Engineer: The target is the BolA protein from Chytriomycetaceae, with this sequence: MFQAARTLALRSTPLRRFSAAAAAATGLTQGEERIYKLLQSSLAPAKLNVKDVSGGCGAMYAVEVASVKFKGQSLVKQHRMVVAAIEEEIKSAHGVQIKTEVAEN

The starting nanobody, numbered sequentially along its chain like the target, is: EVQLVESGGGLVQTGDSLRLSCAASGSLEGLQGMAWFRQAPGKQRELVARVLIDGRTEYADFAKVRFTISRDTAKQTVYLQMSSLRPEDTAVYYCAVVIFYIAYWGQGTQVTVSS

Computed backbone of the complex, before any changes:
């Protein structure tokens, strides 16, 4: 339902990095894969899990992410960093459930 | 800090109707929509229905005919009217609100439909 307006983004730096990450994320839905890619590129996570928790319709995702970029940031700020990374792929009434963790480096 | 309290669950018989309520307290600034989800034992949580801030509604296929979502803006409450209940509707029903793209969940209310 909400996928049509999101198709323009795949041409910017497409194939070298993205295809390898997509192969590593085998078994994800298209929506899960797009969110995974955005978080991977934006937050350089040590741990990342993305799951559609709305029965596959894309209305709600659960994200677990550990990143060194969260060091020194409040929980609210960490969550806002996640939302900012994926906002272009989330539309009105789509939601995300977020769990963040500070990764060591 | 929004808080959600679901109510209206219980044990009913096949064919019965039941109305679930979810009262939201706290700030709803940035509200994008409210929804009902359900989770049966051993199954994934699934969308039942949602209502967007502009009043549009969306339903899962199993809910289109038998369930109605509605919202009372003055009371900050969302409802799920369920009719013609069946044993497969047995689940914990969760209220959710989406504020600035972040989902907040209630504790859930049990609905059990006996034959």
């Amino acid at each position: 339902m909400f996928q049509a307006a999101r198709t323009l983004a795949l041409r910017s730096t497409p194939l070298r990095r993205f295809s390898a990450a997509a192969a590593a994320a085998t078994g994800l839905t298209q929506g899960e894969e797009r969110i995974y890619k955005l978080l991977q590129s934006s937050l350089a996570p040590a741990k990342l899990n993305v799951k559609d928790v709305s029965g596959g319709c894309g209305a709600m995702y659960a994200v677990e992410v550990a990143s060194v970029k969260f060091k020194g940031q409040s929980l609210v700020k960490q969550h806002r960093m996640v939302v900012a990374a994926i906002e272009e792929e989330i539309k009105s009434a789509h939601g995300v459930q977020i769990k963040t963790e500070v990764a060591e480096n | 800090e929004v808080q959600l309290v679901e109510s209206g669950g219980g044990l009913v018989q096949t064919g019965d109707s039941l109305r679930l309520s979810c009262a939201a307290s706290g700030s709803l600034e940035g509200l994008q929509g409210m929804a009902w989800f359900r989770q049966a034992p051993g199954k994934q949580r699934e969308l039942v229905a949602r209502v967007l801030i502009d009043g549009r509604t969306e339903y899962a296929d199993f809910a289109k005919v038998r369930f109605t979502i509605s919202r009372d803006t003055a009371k900050q409450t969302v409802y799920l009217q369920m009719s013609s209940l069946r044993p497969e509707d047995t689940a914990v029903y969760y209220c959710a609100v989406v504020i600035f793209y972040i989902a907040y969940w209630g504790q859930g209310t049990q609905v059990t439909v006996s034959s």

Analyst: Every structure and outcome here is a computer prediction, with no laboratory measurement behind it.

Engineer: Can replacing the binder's arginine 50 with serine in CDR2 and isoleucine 102 with leucine in CDR3 be regarded as beneficial?

Analyst: No, it is predicted to be inconsequential. Neither the starting design nor this mutant has a reliable docked structure, so there are no contacts to compare. The starting design remains the baseline.

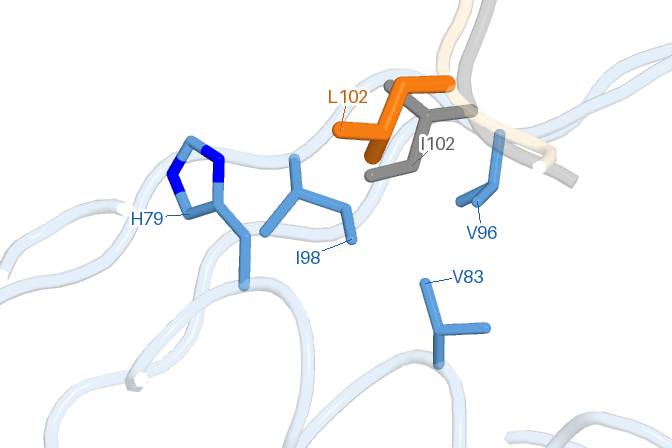
Isoleucine 102 to leucine near target Val83 and Ile98, with the old side chain gray, the new one orange and target residues blue. Each close-up shows one of several predicted models, with close polar atoms joined by dashes; only those that persist from model to model count as bonds in the text.

Engineer: What would you anticipate from tyrosine 101 to glycine, in CDR3?

Analyst: Essentially no change in predicted binding. Removing the ring makes the loop more flexible, but the binder's placement is uncertain either way.

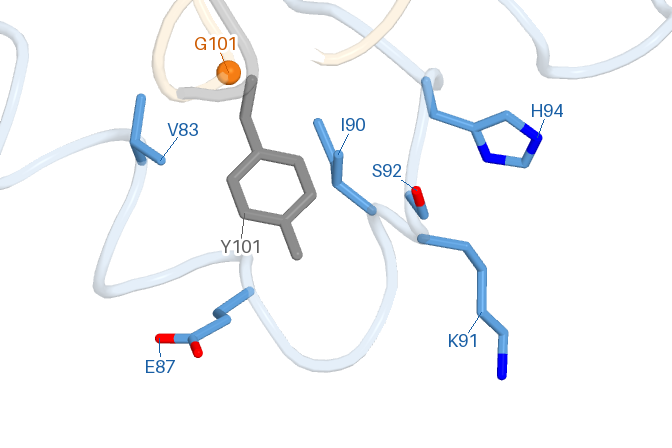
Tyrosine 101 to glycine, with target Val83, Ile90 and Lys91.

Engineer: How does leucine 52 to tyrosine, in CDR2, fare against the baseline?

Analyst: About equally in the predictions. A larger, aromatic side chain here is not enough to settle the binder on the target.

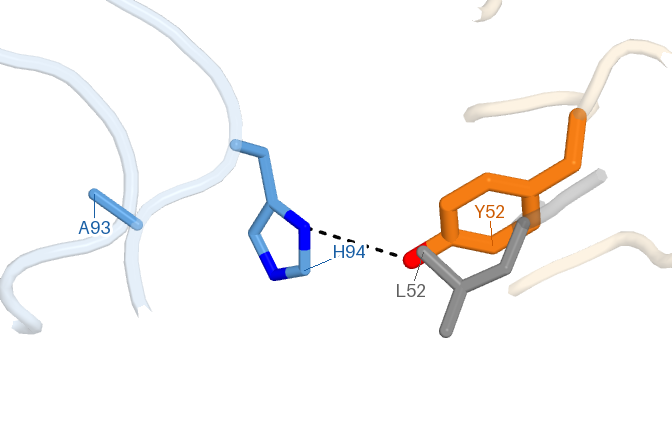
Leucine 52 to tyrosine, with target Ala93 and His94.

Engineer: Are tyrosine 101 to arginine, isoleucine 102 to tryptophan and alanine 103 to valine tolerated together?

Analyst: No, predicted affinity is lost. These replacements add charge and bulk to CDR3, but without a trustworthy complex, contacts cannot explain the decline or single out a cause.

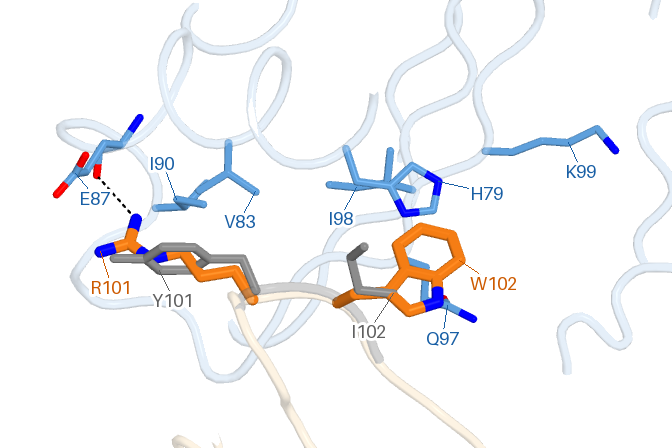
Tyrosine 101 to arginine and isoleucine 102 to tryptophan, with target Val83, Ile90 and Ile98, the old binder overlaid on the new pose.

Engineer: Is it beneficial to combine glutamine 32 to alanine, glutamate 58 to arginine and tyrosine 101 to phenylalanine?

Analyst: No, it is predicted to be detrimental. The mutant loses polar groups in CDR1 and CDR3 and reverses a charge in CDR2. Docking is still unresolved, so the reason is unclear.

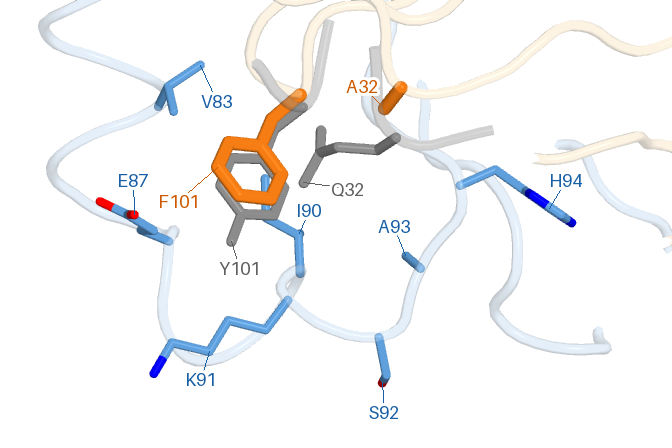
Tyrosine 101 to phenylalanine and glutamine 32 to alanine, with target Ile90, Lys91 and Ser92.

Engineer: If you tried glycine 33 to tryptophan, in CDR1, what would you expect?

Analyst: A large improvement in predicted binding, and a well-defined complex appears. Where glycine offers no side chain, tryptophan rests against target Ala59, Met60, Ala93 and His94 and hydrogen-bonds to the Ala93 backbone. Its broad ring system probably anchors the binder by bridging these two stretches of the target. This mutant becomes the baseline.

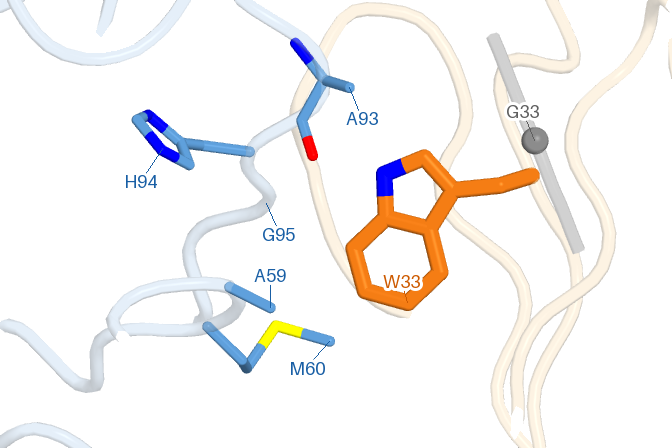
Glycine 33 to tryptophan, with target Ala59, Met60, Ala93 and His94.

Engineer: How does tryptophan 33 to tyrosine with tyrosine 101 to arginine compare?

Analyst: It fares far worse in the predictions, with no dependable pose. In the baseline, binder Tyr101 lies against target Val83, Ile90 and Lys91 and forms a backbone hydrogen bond with Val96. Both that residue and the apparent anchor change, so this mutant alone cannot assign blame.

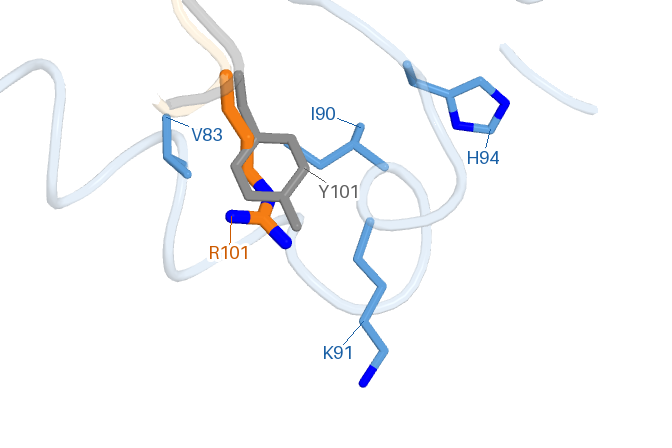
Tyrosine 101 to arginine, overlaid on the earlier pose, with target Val83, Ile90 and Lys91.

Engineer: Is tryptophan 33 to isoleucine with tyrosine 101 to glutamate tolerated?

Analyst: No, predicted affinity falls sharply and the docking becomes uncertain. Isoleucine has neither tryptophan's flat surface nor its hydrogen-bond donor, while glutamate would bring a negative charge beside the target's greasy Val83 and Ile90. Either could contribute.

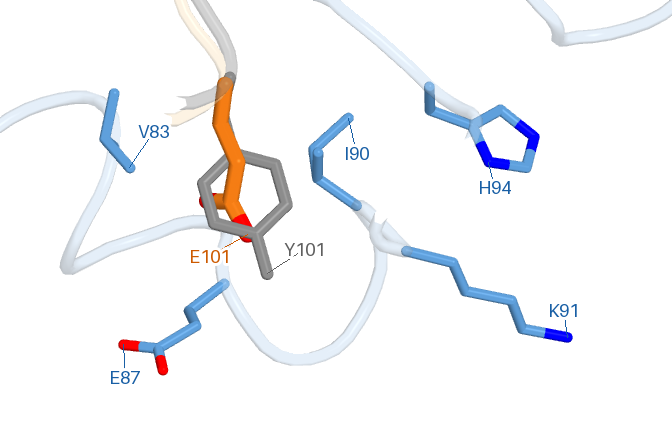
Tyrosine 101 to glutamate, with target Val83, Glu87, Ile90 and Lys91.

Engineer: Can tyrosine 101 to arginine alone be regarded as beneficial?

Analyst: Yes, it is predicted to be beneficial. Arginine keeps tyrosine's contacts, reaches target Ser92 and adds a hydrogen bond to the Ile90 backbone. Its long stem can lie on nonpolar residues while its tip donates to a carbonyl, which plausibly suits this site. Binder Gln44 and Trp105 also gain packing on target Gly55 and Gln97, respectively. This is the new baseline, and it points to losing Trp33 as the problem in the earlier pairing with arginine.

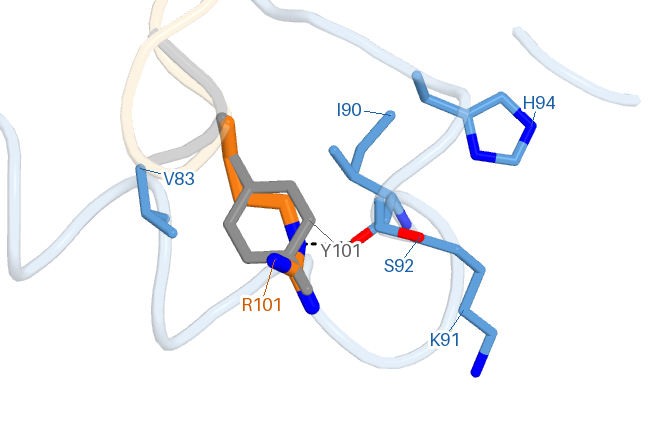
Tyrosine 101 to arginine, with target Val83, Ile90, Lys91 and Ser92.

Engineer: What do you anticipate for arginine 101 to proline?

Analyst: A steep decline in predicted binding. Proline retains the contact with target Val83 and the backbone bond to Val96, but no longer engages Ile90, Lys91 or Ser92. Binder Gln32 and Leu47 also lose hydrogen bonds, to target Ser92 and Ser54 respectively. New contacts from binder Trp33, Val98 and Phe100 do not compensate, suggesting that arginine's reach matters.

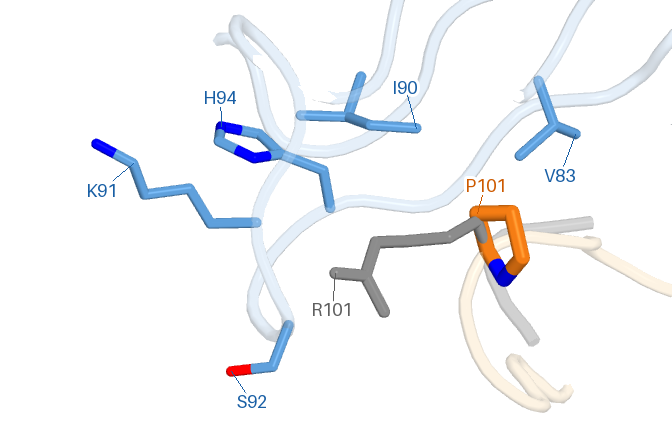
Arginine 101 to proline, with target Val83, Ile90, Lys91 and Ser92.

Engineer: How does a mutant with arginine 101 to tyrosine, isoleucine 102 to phenylalanine and alanine 103 to leucine fare?

Analyst: Far worse, by prediction, and no clear complex remains. In the baseline, binder Ile102 sits on target Val83 and Ile98, while binder Ala103 touches Met60 and Gln97 and pairs its backbone with Val96. Tyr101 has already supported a defined complex, so crowding at 102 or 103 is the likelier cause.

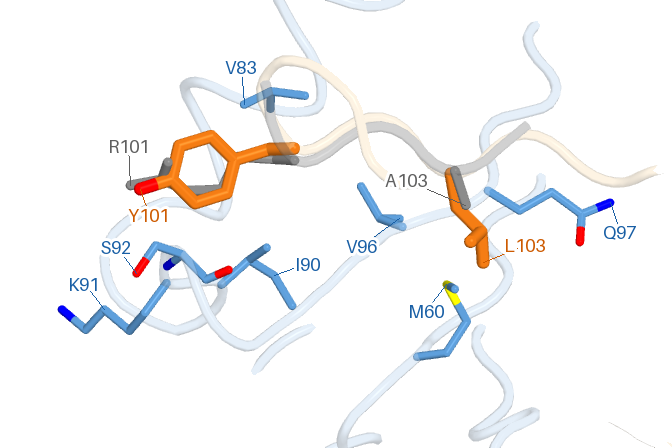
Arginine 101 to tyrosine and alanine 103 to leucine, overlaid on the earlier pose, with target Met60, Ile90 and Val96.

Engineer: Are glutamine 32 to asparagine, leucine 52 to phenylalanine and arginine 56 to serine tolerated?

Analyst: Yes, and predicted affinity even improves, so all three carry forward. Phe52 meets target Ala93, where leucine has no lasting contact. The shorter Asn32 still touches target Ser92 but gives up glutamine's hydrogen bond, and position 56 has no persistent contact either way. Binder Trp33 gains a hydrogen bond to the target's His94 backbone, while binder Arg101 leaves Ser92. The added aromatic packing may help, but no replacement is isolated.

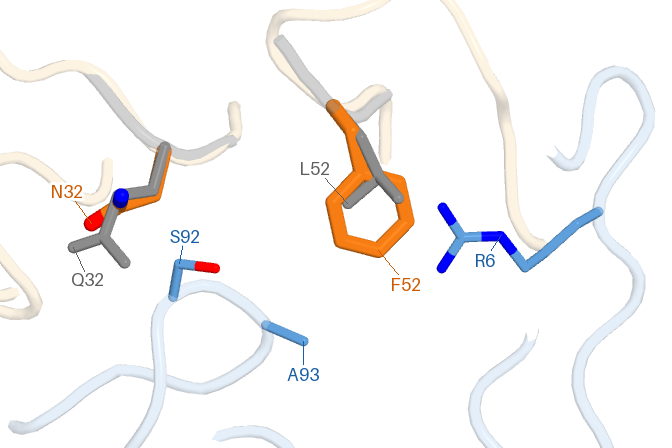
Glutamine 32 to asparagine and leucine 52 to phenylalanine, with target Ser92 and Ala93, the old binder overlaid on the new pose.

Engineer: Is asparagine 32 to aspartate beneficial?

Analyst: No, it is inconsequential for predicted binding. The similarly shaped aspartate also rests on target Ser92, and binder Arg101 regains its contact there. The position seems to accept a negative charge, but the baseline keeps asparagine.

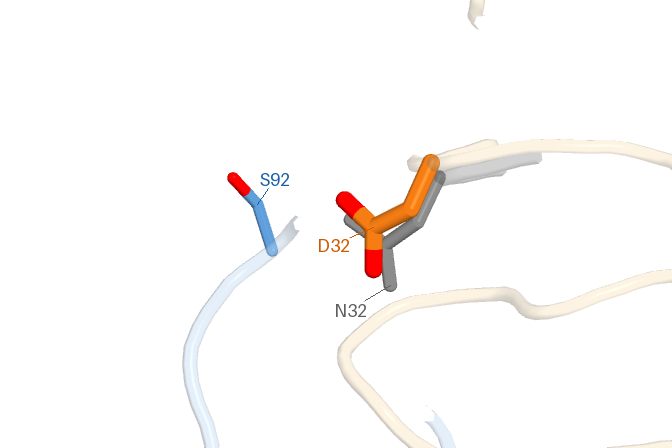
Asparagine 32 to aspartate, with target Ser92.

Engineer: What would you expect from phenylalanine 52 to tyrosine, aspartate 54 to glycine and alanine 103 to leucine?

Analyst: A large predicted decline, leaving the binder without a reliable placement. Binder Asp54 has no regular target contact to lose, whereas Phe52 touches target Ala93 and Ala103 lies against Met60 and Gln97. Leucine at 103 again accompanies a collapse, which suggests limited room, though the CDR2 replacements may contribute.

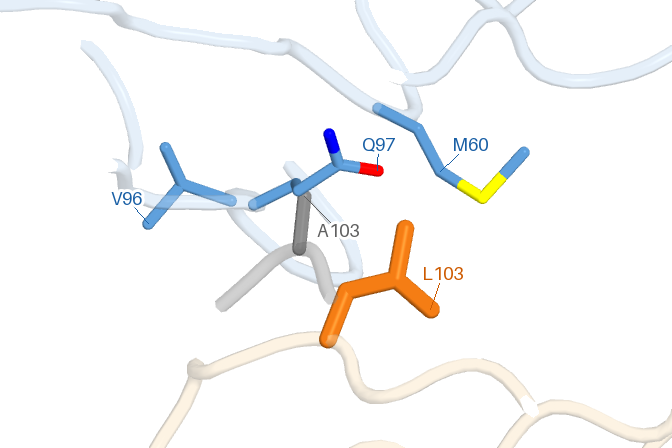
Alanine 103 to leucine, with target Met60, Val96 and Gln97.

Engineer: How does phenylalanine 52 to leucine with alanine 103 to threonine compare?

Analyst: It fares far worse in the predictions, again without a settled complex. Leucine probably gives up the contact with target Ala93, but earlier baselines dock with it. That casts suspicion on threonine, whose branched side chain may not fit where the binder's backbone meets target Val96.

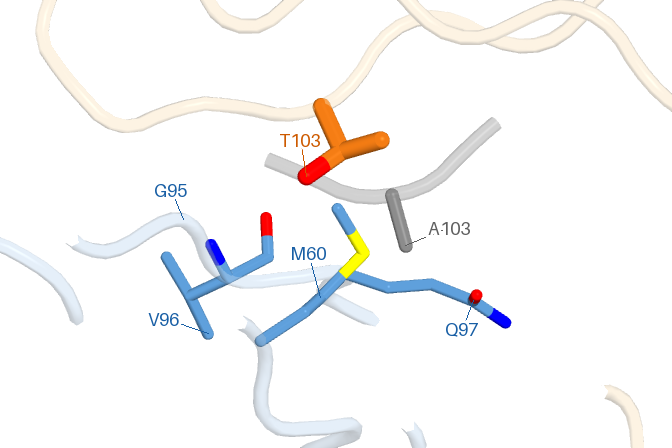
Alanine 103 to threonine, with target Met60, Val96 and Gln97.

Engineer: Are tyrosine 59 to asparagine, in CDR2, and alanine 103 to serine tolerated?

Analyst: Yes, with a gain in predicted affinity, and both enter the baseline. Ser103 keeps the contact with target Met60 and the backbone pairing with Val96, and trades packing on Gln97 for hydrogen bonds to the Val96 and Gln97 backbone. Binder Arg45 now touches target Val53 and hydrogen-bonds to Gln97, while binder Trp105 loses its bond to Gln97. Position 59 makes no steady contact before or after, so the small, unbranched hydroxyl side chain is the likelier contributor, though it is not tested alone.

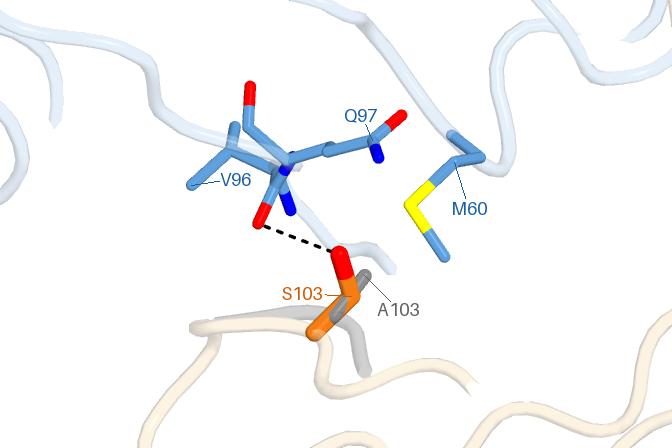
Alanine 103 to serine, with target Met60, Val96 and Gln97.

Engineer: Can tryptophan 33 to tyrosine by itself be regarded as beneficial?

Analyst: No, it is predicted to be highly detrimental, and the defined pose disappears. Here tryptophan covers target Ala59, Met60, Ala93 and His94 and hydrogen-bonds to the backbone of Ser92 and His94. Being aromatic is evidently not enough, perhaps because tyrosine's ring is smaller and its donor points elsewhere.

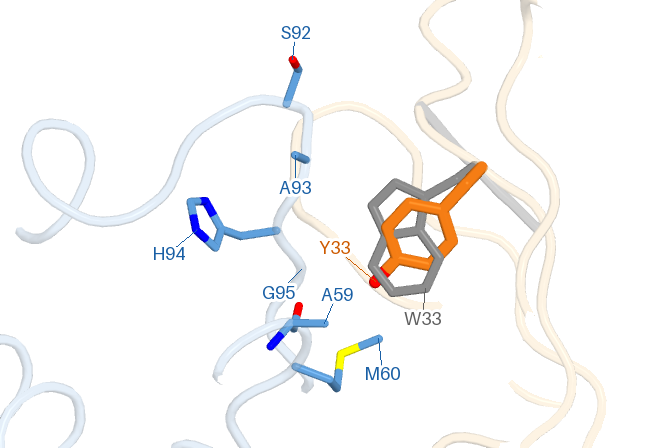
Tryptophan 33 to tyrosine, overlaid on the earlier pose, with target Ala59, Met60, Ala93 and His94.

Engineer: What do you anticipate from phenylalanine 100 to tyrosine with serine 103 to arginine?

Analyst: A severe decline in predicted binding, with no credible docking. Binder Phe100 only grazes target Val83, whereas Ser103 is hydrogen-bonded closely to the target strand. Arginine is probably too large there, although the added hydroxyl at 100 cannot be excluded.

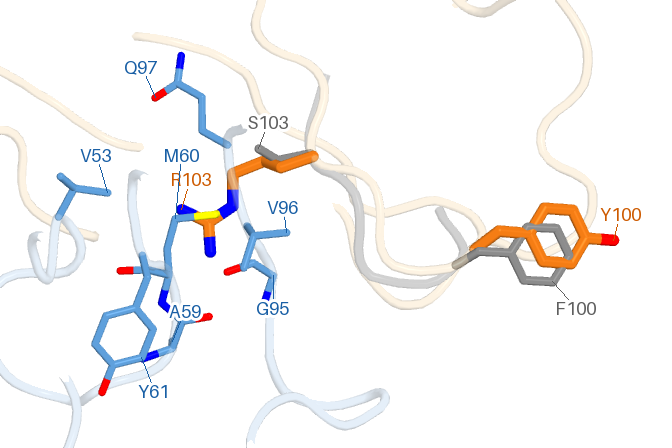
Serine 103 to arginine and phenylalanine 100 to tyrosine, overlaid on the earlier pose, with target Met60, Val96 and Gln97.

Engineer: Which design comes out best overall?

Analyst: The one carrying Asn32, Trp33, Phe52, Ser56, Asn59, Arg101 and Ser103, which has a confidently modelled interface and far better predicted binding than the start. Its sequence is: EVQLVESGGGLVQTGDSLRLSCAASGSLEGLNWMAWFRQAPGKQRELVARVFIDGSTENADFAKVRFTISRDTAKQTVYLQMSSLRPEDTAVYYCAVVIFRISYWGQGTQVTVSS

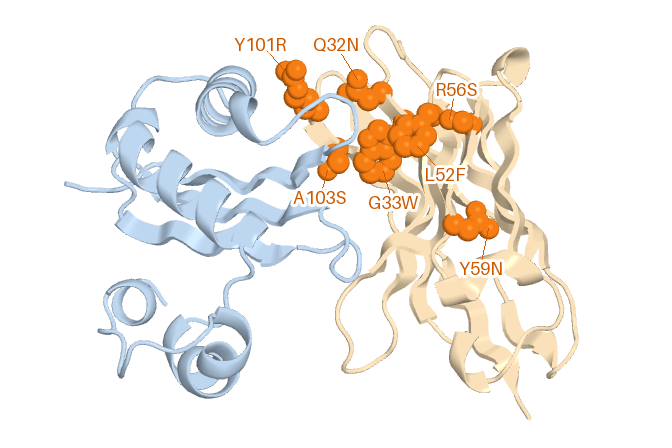
The final complex, with the target pale blue, the binder pale orange and side chains that differ from the start as orange spheres.

Engineer: What does this target want from a binder?

Analyst: The predictions favor, above all, tryptophan at binder position 33, spanning target Ala59, Met60, Ala93 and His94. They also favor a CDR3 whose backbone pairs with target Val96. Along it, they prefer long, hydrogen-bonding arginine at 101 beside target Ile90 and Lys91, retain nonpolar isoleucine at 102 against Val83 and Ile98, and suggest a small residue at 103, with serine in the best design.

Around that core, binder Phe52 meets target Ala93, binder Arg50 bonds to that residue's backbone, and asparagine or aspartate at 32 touches target Ser92. The binder's framework residues Phe37, Gln44, Arg45, Leu47 and Trp105 extend the interface over target Lys51, Val53, Ser54, Met60 and Gln97, though none is varied.

The predictions argue against smaller residues at 33 and proline at 101. They also discourage branched or bulky side chains at 103 and large aromatics at 102, less certainly, because those appear only alongside other replacements.